The binder covered a patch of the Tokpelaia UPF0235 protein BHV28_11130 where the start of the chain, including a strand and its flanking loops, lay beside a C-terminal helix. The binder was a nanobody, with three variable loops (CDR1 to CDR3) on a framework.

Target sequence: MFYREEKDGLTLFVRLTPKAAKDTIVGVEETGDGKSHLSVRIRAVPEDGKANKALIKFLAKEMKIPASAFQLAAGATARLKQLHISGHAGEIAQRFADKLK

Starting nanobody: DVQLVESGGGLVQPGGSLRLSCAASESIFRGGLAAWYRQGPGEQRELVAVIFSNGIEDYADSVKGRFTISRDNAKNMVYLLMSNLRPEDTAVYYCNRSSRDPWGQGTQVTVSS

Computed backbone of the complex, before any changes:
């Protein structure tokens, strides 16, 4: 699963590729540890947390979820990240799935 | 007000198959995901399978290749086809949209020789 349900929302597992040509959701990919991640490409550079901020802004816009509902829970300096998103987990997960057509 | 009724559980030998059904009293799955969860003895309830409104499916690693989730939106039904069952699959199985929503009674699946 590319996410885990939480008491107050969900944790999204993301593999971030910075310095990309455009911001895009690529799809769900397995990593070397056998776990699934949502693969996301972001134009922003990785330095000074710029890619993290751009990732949240991009996903918030795409999902129509306030950016304030997002919190970087793990992976501040890593490409494999965990984002906590507050809200109804089933509704949030469905919004991400709608982009994976 | 929404009621979820799970059925189709039972006692089965290892390697056996079962088909679980979930009937909803309302169109609660329309436009959203449907999911199966299970709770084994002394364990927390875990997400086993999900089917999204666009037909994308996902599964827990422990059941991949053995379980198949499906849905019939016209009948407000969700199904779980379980194949090659193992003793570790023994649990009460529940359907829902999310772990935060009210639960039905579940259906017991017991895999034992």
């Amino acid at each position: 699963m590319f996410y885990r349900e939480e008491k107050d929302g969900l944790t999204l597992f993301v593999r971030l590729t910075p310095k990309a040509a455009k911001d895009t959701i690529v799809g769900v990919e397995e990593t070397g540890d056998g776990k699934s991640h949502l693969s996301v490409r972001i134009r922003a550079v990785p330095e000074d947390g710029k890619a993290n901020k751009a990732l949240i802004k991009f996903l918030a816009k795409e999902m129509k979820i306030p950016a304030s509902a997002f919190q970087l829970a793990a992976g501040a300096t890593a490409r494999l990240k965990q984002l906590h998103i507050s809200g109804h987990a089933g509704e949030i997960a469905q919004r991400f799935a709608d982009k994976l057509k | 007000d929404v009621q979820l009724v799970e059925s189709g559980g039972g006692l089965v030998q290892p390697g056996g198959s079962l088909r679980l059904s979930c009937a909803a009293s309302e169109s609660i799955f329309r436009g959203g995901l449907a999911a199966w969860y299970r709770q084994g003895p002394g364990e927390q309830r875990e997400l086993v399978a999900v089917i999204f409104s666009n037909g994308i499916e996902d599964y827990a690693d422990s059941v991949k290749g053995r379980f198949t989730i499906s849905r019939d939106n016209a009948k407000n039904m969700v199904y779980l086809l379980m194949s090659n069952l193992r003793p570790e699959d023994t649990a009460v199985y529940y359907c829902n949209r999310s772990s935060r929503d009210p639960w039905g009674q579940g259906t017991q699946v017991t895999v034992s020789s």

Residues are numbered sequentially along each chain, not by an antibody convention. Every structure and every effect on binding described here was computed, not measured.

The first variant changed the binder's phenylalanine 52 to methionine, in CDR2, and the predicted result was a large loss of binding. The phenylalanine ring had rested on Ala93, Gln94 and Ala97 of the target helix, whereas the methionine variant could not be placed reliably. A flexible chain was probably a poor substitute for a broad, rigid ring. The starting nanobody remained the working design.

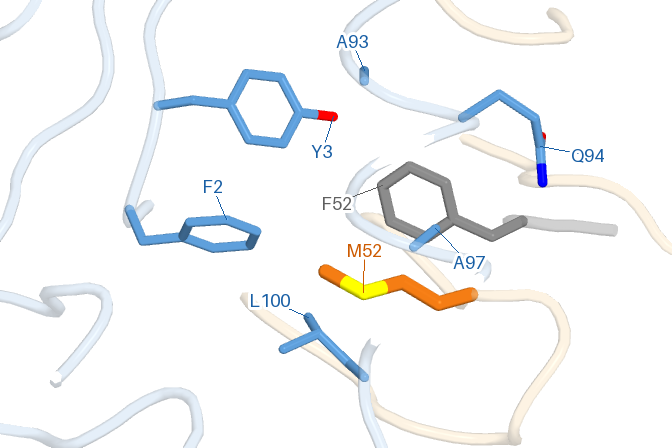
Phenylalanine 52 (gray, the old side chain) to methionine (orange, the new one), with target residues including Ala93, Gln94 and Ala97 in blue. In every panel, a dashed line is a polar contact in that particular model; the text counts only contacts that most of the models share.

When serine 98 was mutated to lysine in CDR3, predicted affinity fell sharply. The serine had only grazed the target's Glu5, His88, Ala89 and Gly90, and with lysine no dependable complex emerged. A residue with little contact can still have little room, which may have been the case here.

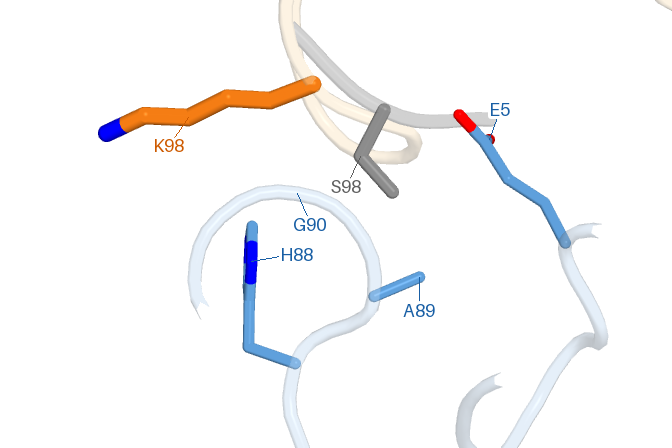
Serine 98 to lysine, near target Glu5, His88, Ala89 and Gly90.

Changing the neighboring serine 99 to asparagine left modeled binding about the same. The backbone hydrogen bond to target Glu5 survived, while the side-chain bond disappeared, as did the bond from binder Arg100 to the backbone of target Lys7. Those lost bonds apparently mattered little, but the mutation was not kept.

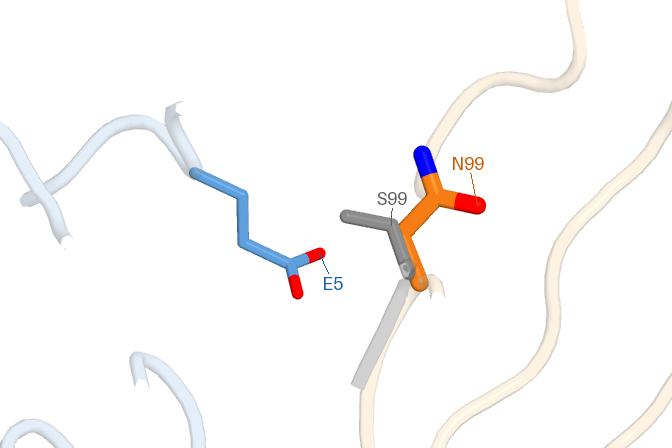
Serine 99 to asparagine, beside target Glu5.

When glycine 32 to lysine was modeled in CDR1, the complex was essentially unaffected. Both residues merely brushed target Gln94, suggesting that the added side chain found room but no partner. Glycine stayed.

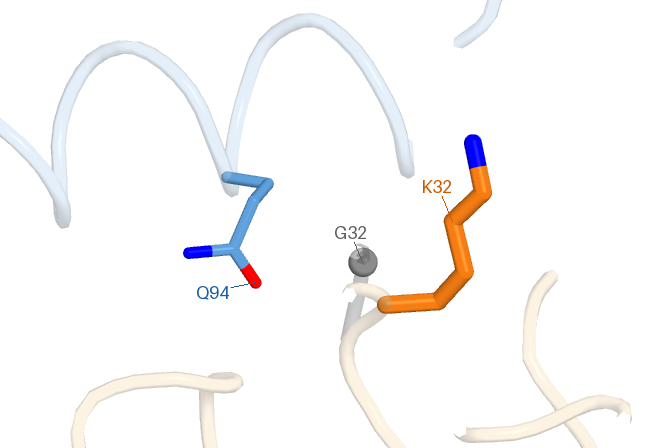
Glycine 32 to lysine, near target Gln94.

The next variant combined leucine 33 to proline in CDR1, tyrosine 59 to aspartate in CDR2, and arginine 97 to lysine and serine 99 to isoleucine in CDR3. It was expected to surpass the working design in binding. Pro33 still lay against target Gly90 and now pressed on Gln94, where leucine had made a backbone hydrogen bond. Ile99 kept the backbone bond to target Glu5 and replaced serine's side-chain bond with packing. Asp59 and Lys97 made only marginal contact, like their predecessors. Closer packing or a stiffer loop may have helped, but no single mutation could be credited. All four entered the working design.

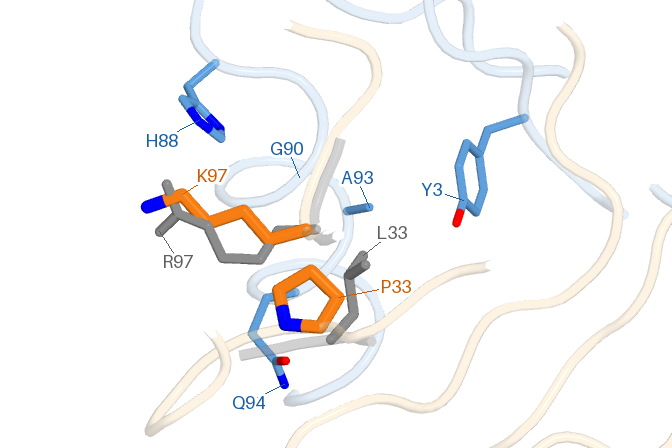
Leucine 33 to proline and arginine 97 to lysine, with target His88, Gly90 and Gln94.

On this background, serine 98 to arginine brought a large predicted loss of binding. Ser98 had by now formed a hydrogen bond to the backbone of target Gly90, and the arginine variant had no trustworthy binding geometry. As with lysine, a long, positively charged side chain seemed ill suited to the start of the target helix.

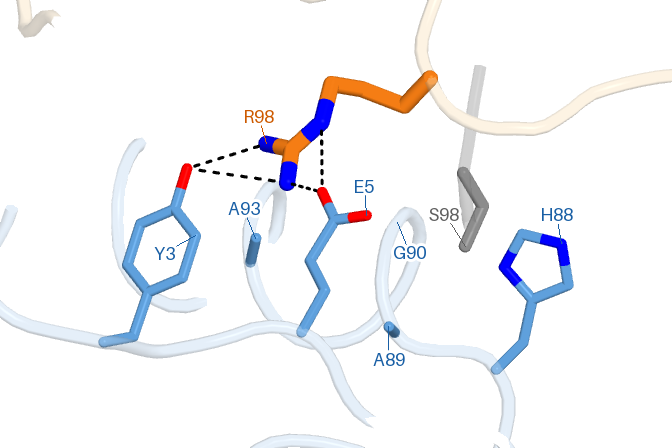
Serine 98 to arginine, with target Glu5, His88, Ala89 and Gly90.

When serine 53 was mutated to glutamine in CDR2, predicted affinity fell. Serine had held target Gln94 through both backbone and side-chain hydrogen bonds. Glutamine kept the backbone bond but otherwise only leaned on Gln94, perhaps because its polar end reached too far.

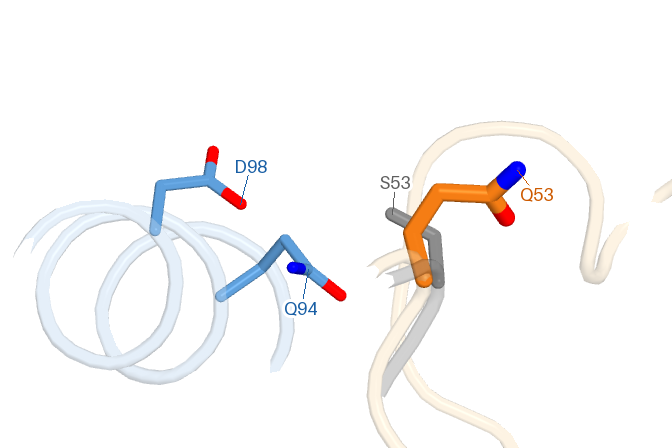
Serine 53 to glutamine, with target Gln94 and Asp98.

Mutating proline 33 to valine lowered computed binding. Valine kept the contact with target Gly90 and traded packing on Gln94 for the backbone hydrogen bond that leucine had made. Elsewhere, binder Ile99 and Asp101 gained contacts with target Lys7 and His88, but binder Leu47 left target Tyr3, and binder Lys64 lost its salt bridge to target Glu30. Such scattered changes suggested that proline helped set how the whole nanobody sat, and it was retained.

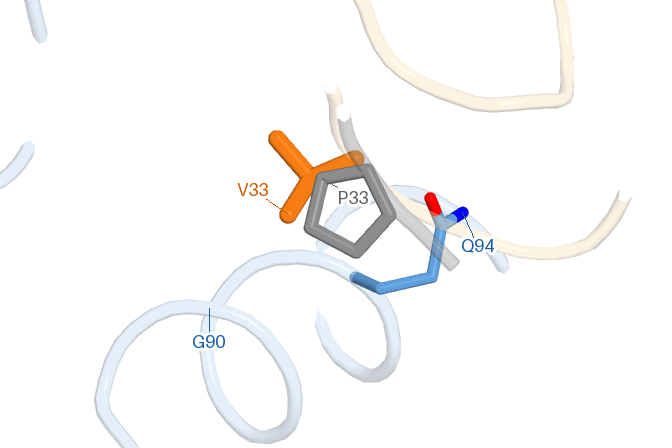
Proline 33 to valine, beside target Gly90 and Gln94.

When serine 53 to glutamate was modeled, the complex was strongly destabilized. Only the backbone bond to target Gln94 remained, without even the packing that glutamine had offered. Repulsion from the target's nearby Asp98 may have added to the cost.

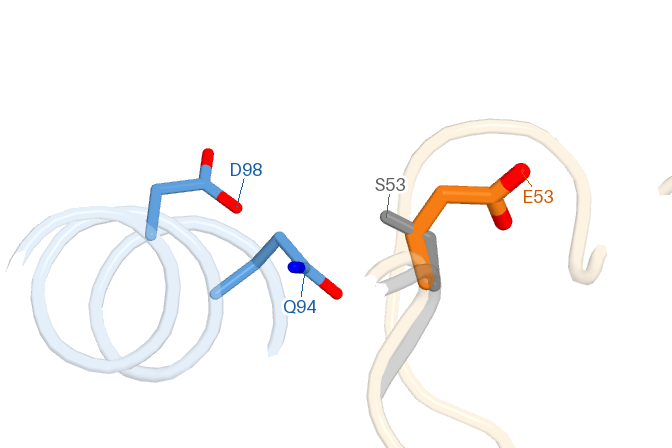
Serine 53 to glutamate, with target Gln94 and Asp98.

Given aspartate 59 to proline, the variant was expected to fall far short of the working design. Either residue scarcely reached target Met1, so direct contacts explained little, although binder Leu47 again lost target Tyr3. Proline restricts the backbone and lacks an amide hydrogen, so it may have distorted this end of CDR2.

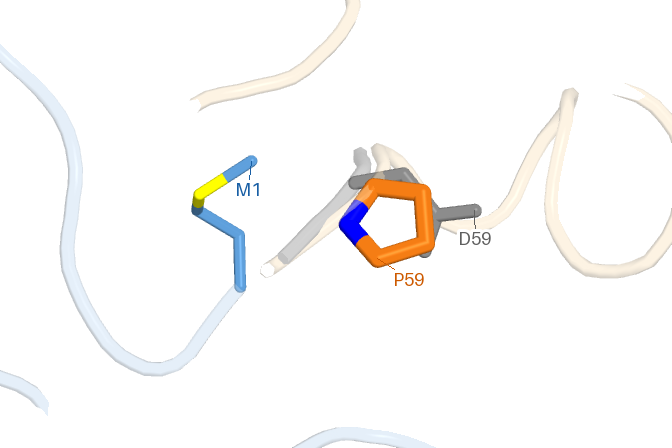
Aspartate 59 to proline, near target Met1.

Another variant joined glycine 32 to tyrosine and aspartate 58 to asparagine with two reversions, aspartate 59 to tyrosine and isoleucine 99 to serine. The predicted result was a loss of binding. Tyr32 gained packing and a hydrogen bond with target Glu91, while positions 58 and 59 met target Met1 as before and Ser99 retained the contacts with target Glu5. These contacts did not account for the decline, and no one mutation could be blamed. None was carried forward.

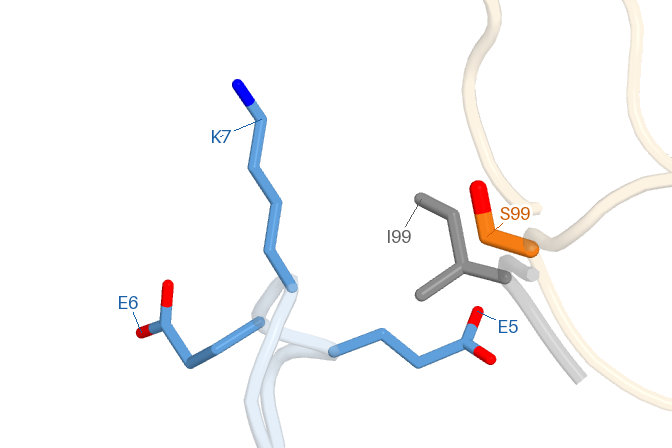
Isoleucine 99 to serine, with target Glu5, Glu6 and Lys7.

When aspartate 58 was mutated to proline in CDR2, predicted affinity dropped steeply. Aspartate had rested against target Met1, but the variant found no convincing placement. As at position 59, the backbone probably accommodated proline poorly.

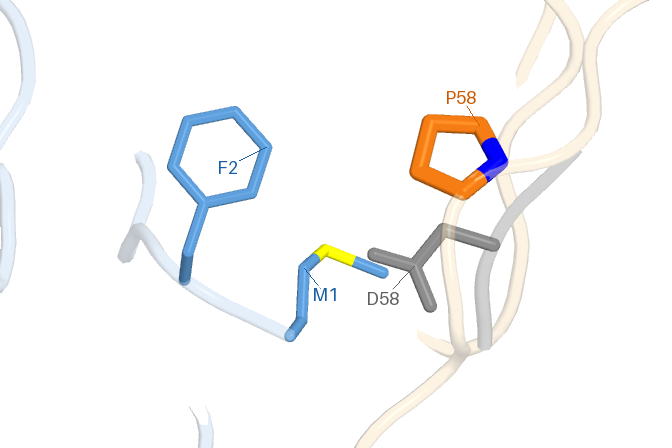
Aspartate 58 to proline, overlaid on the working design's pose, with target Met1 and Phe2.

Changing arginine 100 to tryptophan in CDR3 lowered modeled binding. Arginine had lain against target His88. Tryptophan spread over the target's Lys7, Asp8, Gly87 and His88 and hydrogen-bonded to the backbone of Glu6. More contact thus brought no benefit, possibly because covering polar, charged loops with a large ring displaces favorably bound water.

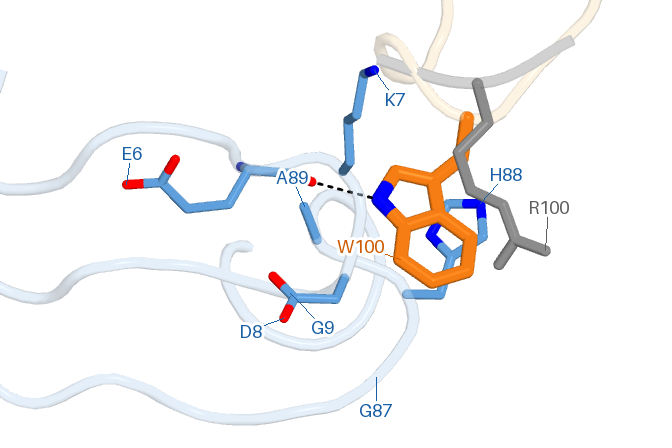
Arginine 100 to tryptophan, among target Glu6, Lys7, Asp8, Gly87 and His88.

When aspartate 58 to leucine was modeled, the complex was stabilized. Leucine kept the contact with target Met1 and also reached Phe2, while binder Ser98 gained a hydrogen bond to target His88. A hydrocarbon side chain plausibly suited the nonpolar methionine and phenylalanine better than a carboxylate had. Leu58 joined the working design.

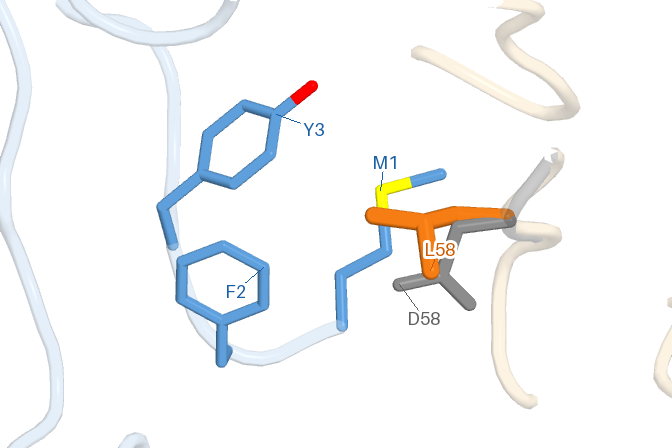
Aspartate 58 to leucine, with target Met1, Phe2 and Tyr3.

Given arginine 100 to serine, the variant was expected to bind better than this updated design. In the Leu58 model, arginine had lain along target Lys7 and bonded to its backbone, whereas serine only skimmed target His88. Meanwhile, binder Ser98 moved its hydrogen bond from His88 to the backbone of target Gly90. Removing bulk may have let CDR3 settle more comfortably, a reading consistent with the tryptophan result. Ser100 was kept.

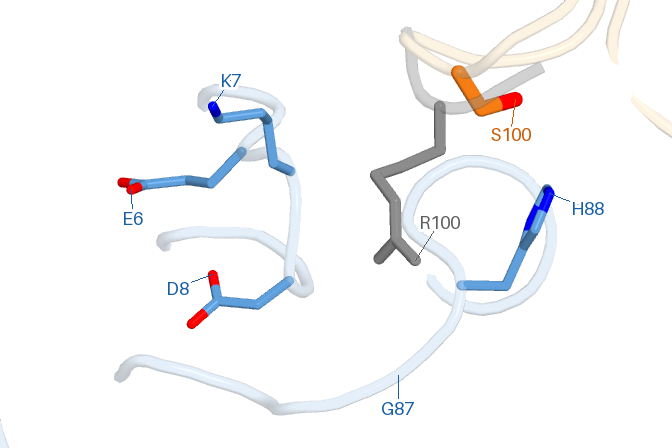
Arginine 100 to serine, with target Lys7 and His88.

A further variant carried glycine 32 to alanine, serine 53 to threonine, aspartate 59 to threonine and serine 98 to arginine. The predicted result was a large loss of binding. Ala32 and Thr59 remained peripheral, and Thr53 preserved the hydrogen bonds to target Gln94 while adding packing. Arg98 touched target His88 but lacked serine's bond to Gly90, and binder Ile99 lost a contact with target Glu6. Arginine was the likeliest cause, having been damaging alone, though the other mutations were not tested separately.

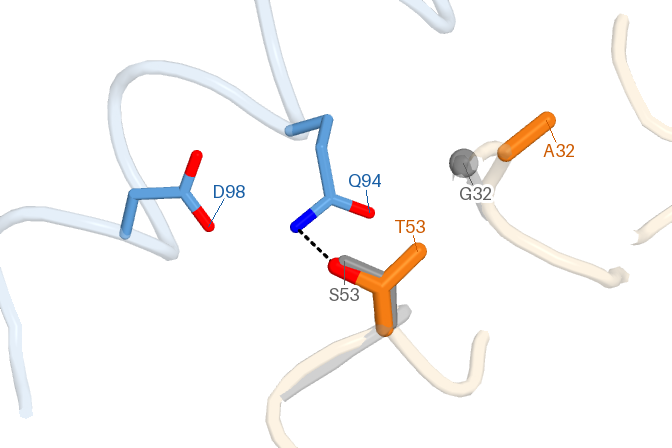
Serine 53 to threonine and glycine 32 to alanine, with target Gln94 and Asp98.

The best design overall therefore carried Pro33, Leu58, Asp59, Lys97, Ile99 and Ser100. It was predicted to bind far better than the starting nanobody, through a confidently modeled interface.

Final nanobody: DVQLVESGGGLVQPGGSLRLSCAASESIFRGGPAAWYRQGPGEQRELVAVIFSNGIELDADSVKGRFTISRDNAKNMVYLLMSNLRPEDTAVYYCNKSISDPWGQGTQVTVSS

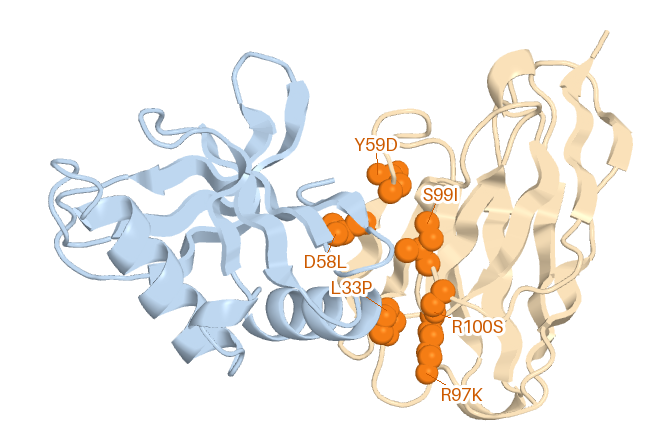
The final complex, with the target in pale blue, the binder in pale orange and the side chains that differ from the start as orange spheres.

Against the target helix, the predictions favored a binder with an aromatic ring at 52, proline at 33, and small hydroxyl side chains at 53 and 98 to hydrogen-bond with target Gln94 and Gly90. Against the start of the target chain, they favored nonpolar leucine at 58, covering target Met1 and Phe2. Target Glu5 was held by the backbone of binder position 99, where the side chain appeared more negotiable. The framework also took part, with binder Tyr37, Leu47 and Lys64 meeting target Glu5, Tyr3 and Glu30, respectively, although these positions were never varied. At binder position 100, small serine was preferred despite making less contact. The predictions argued against long basic residues at 98, glutamine or glutamate at 53, methionine at 52, tryptophan at 100, and proline at 58 or 59.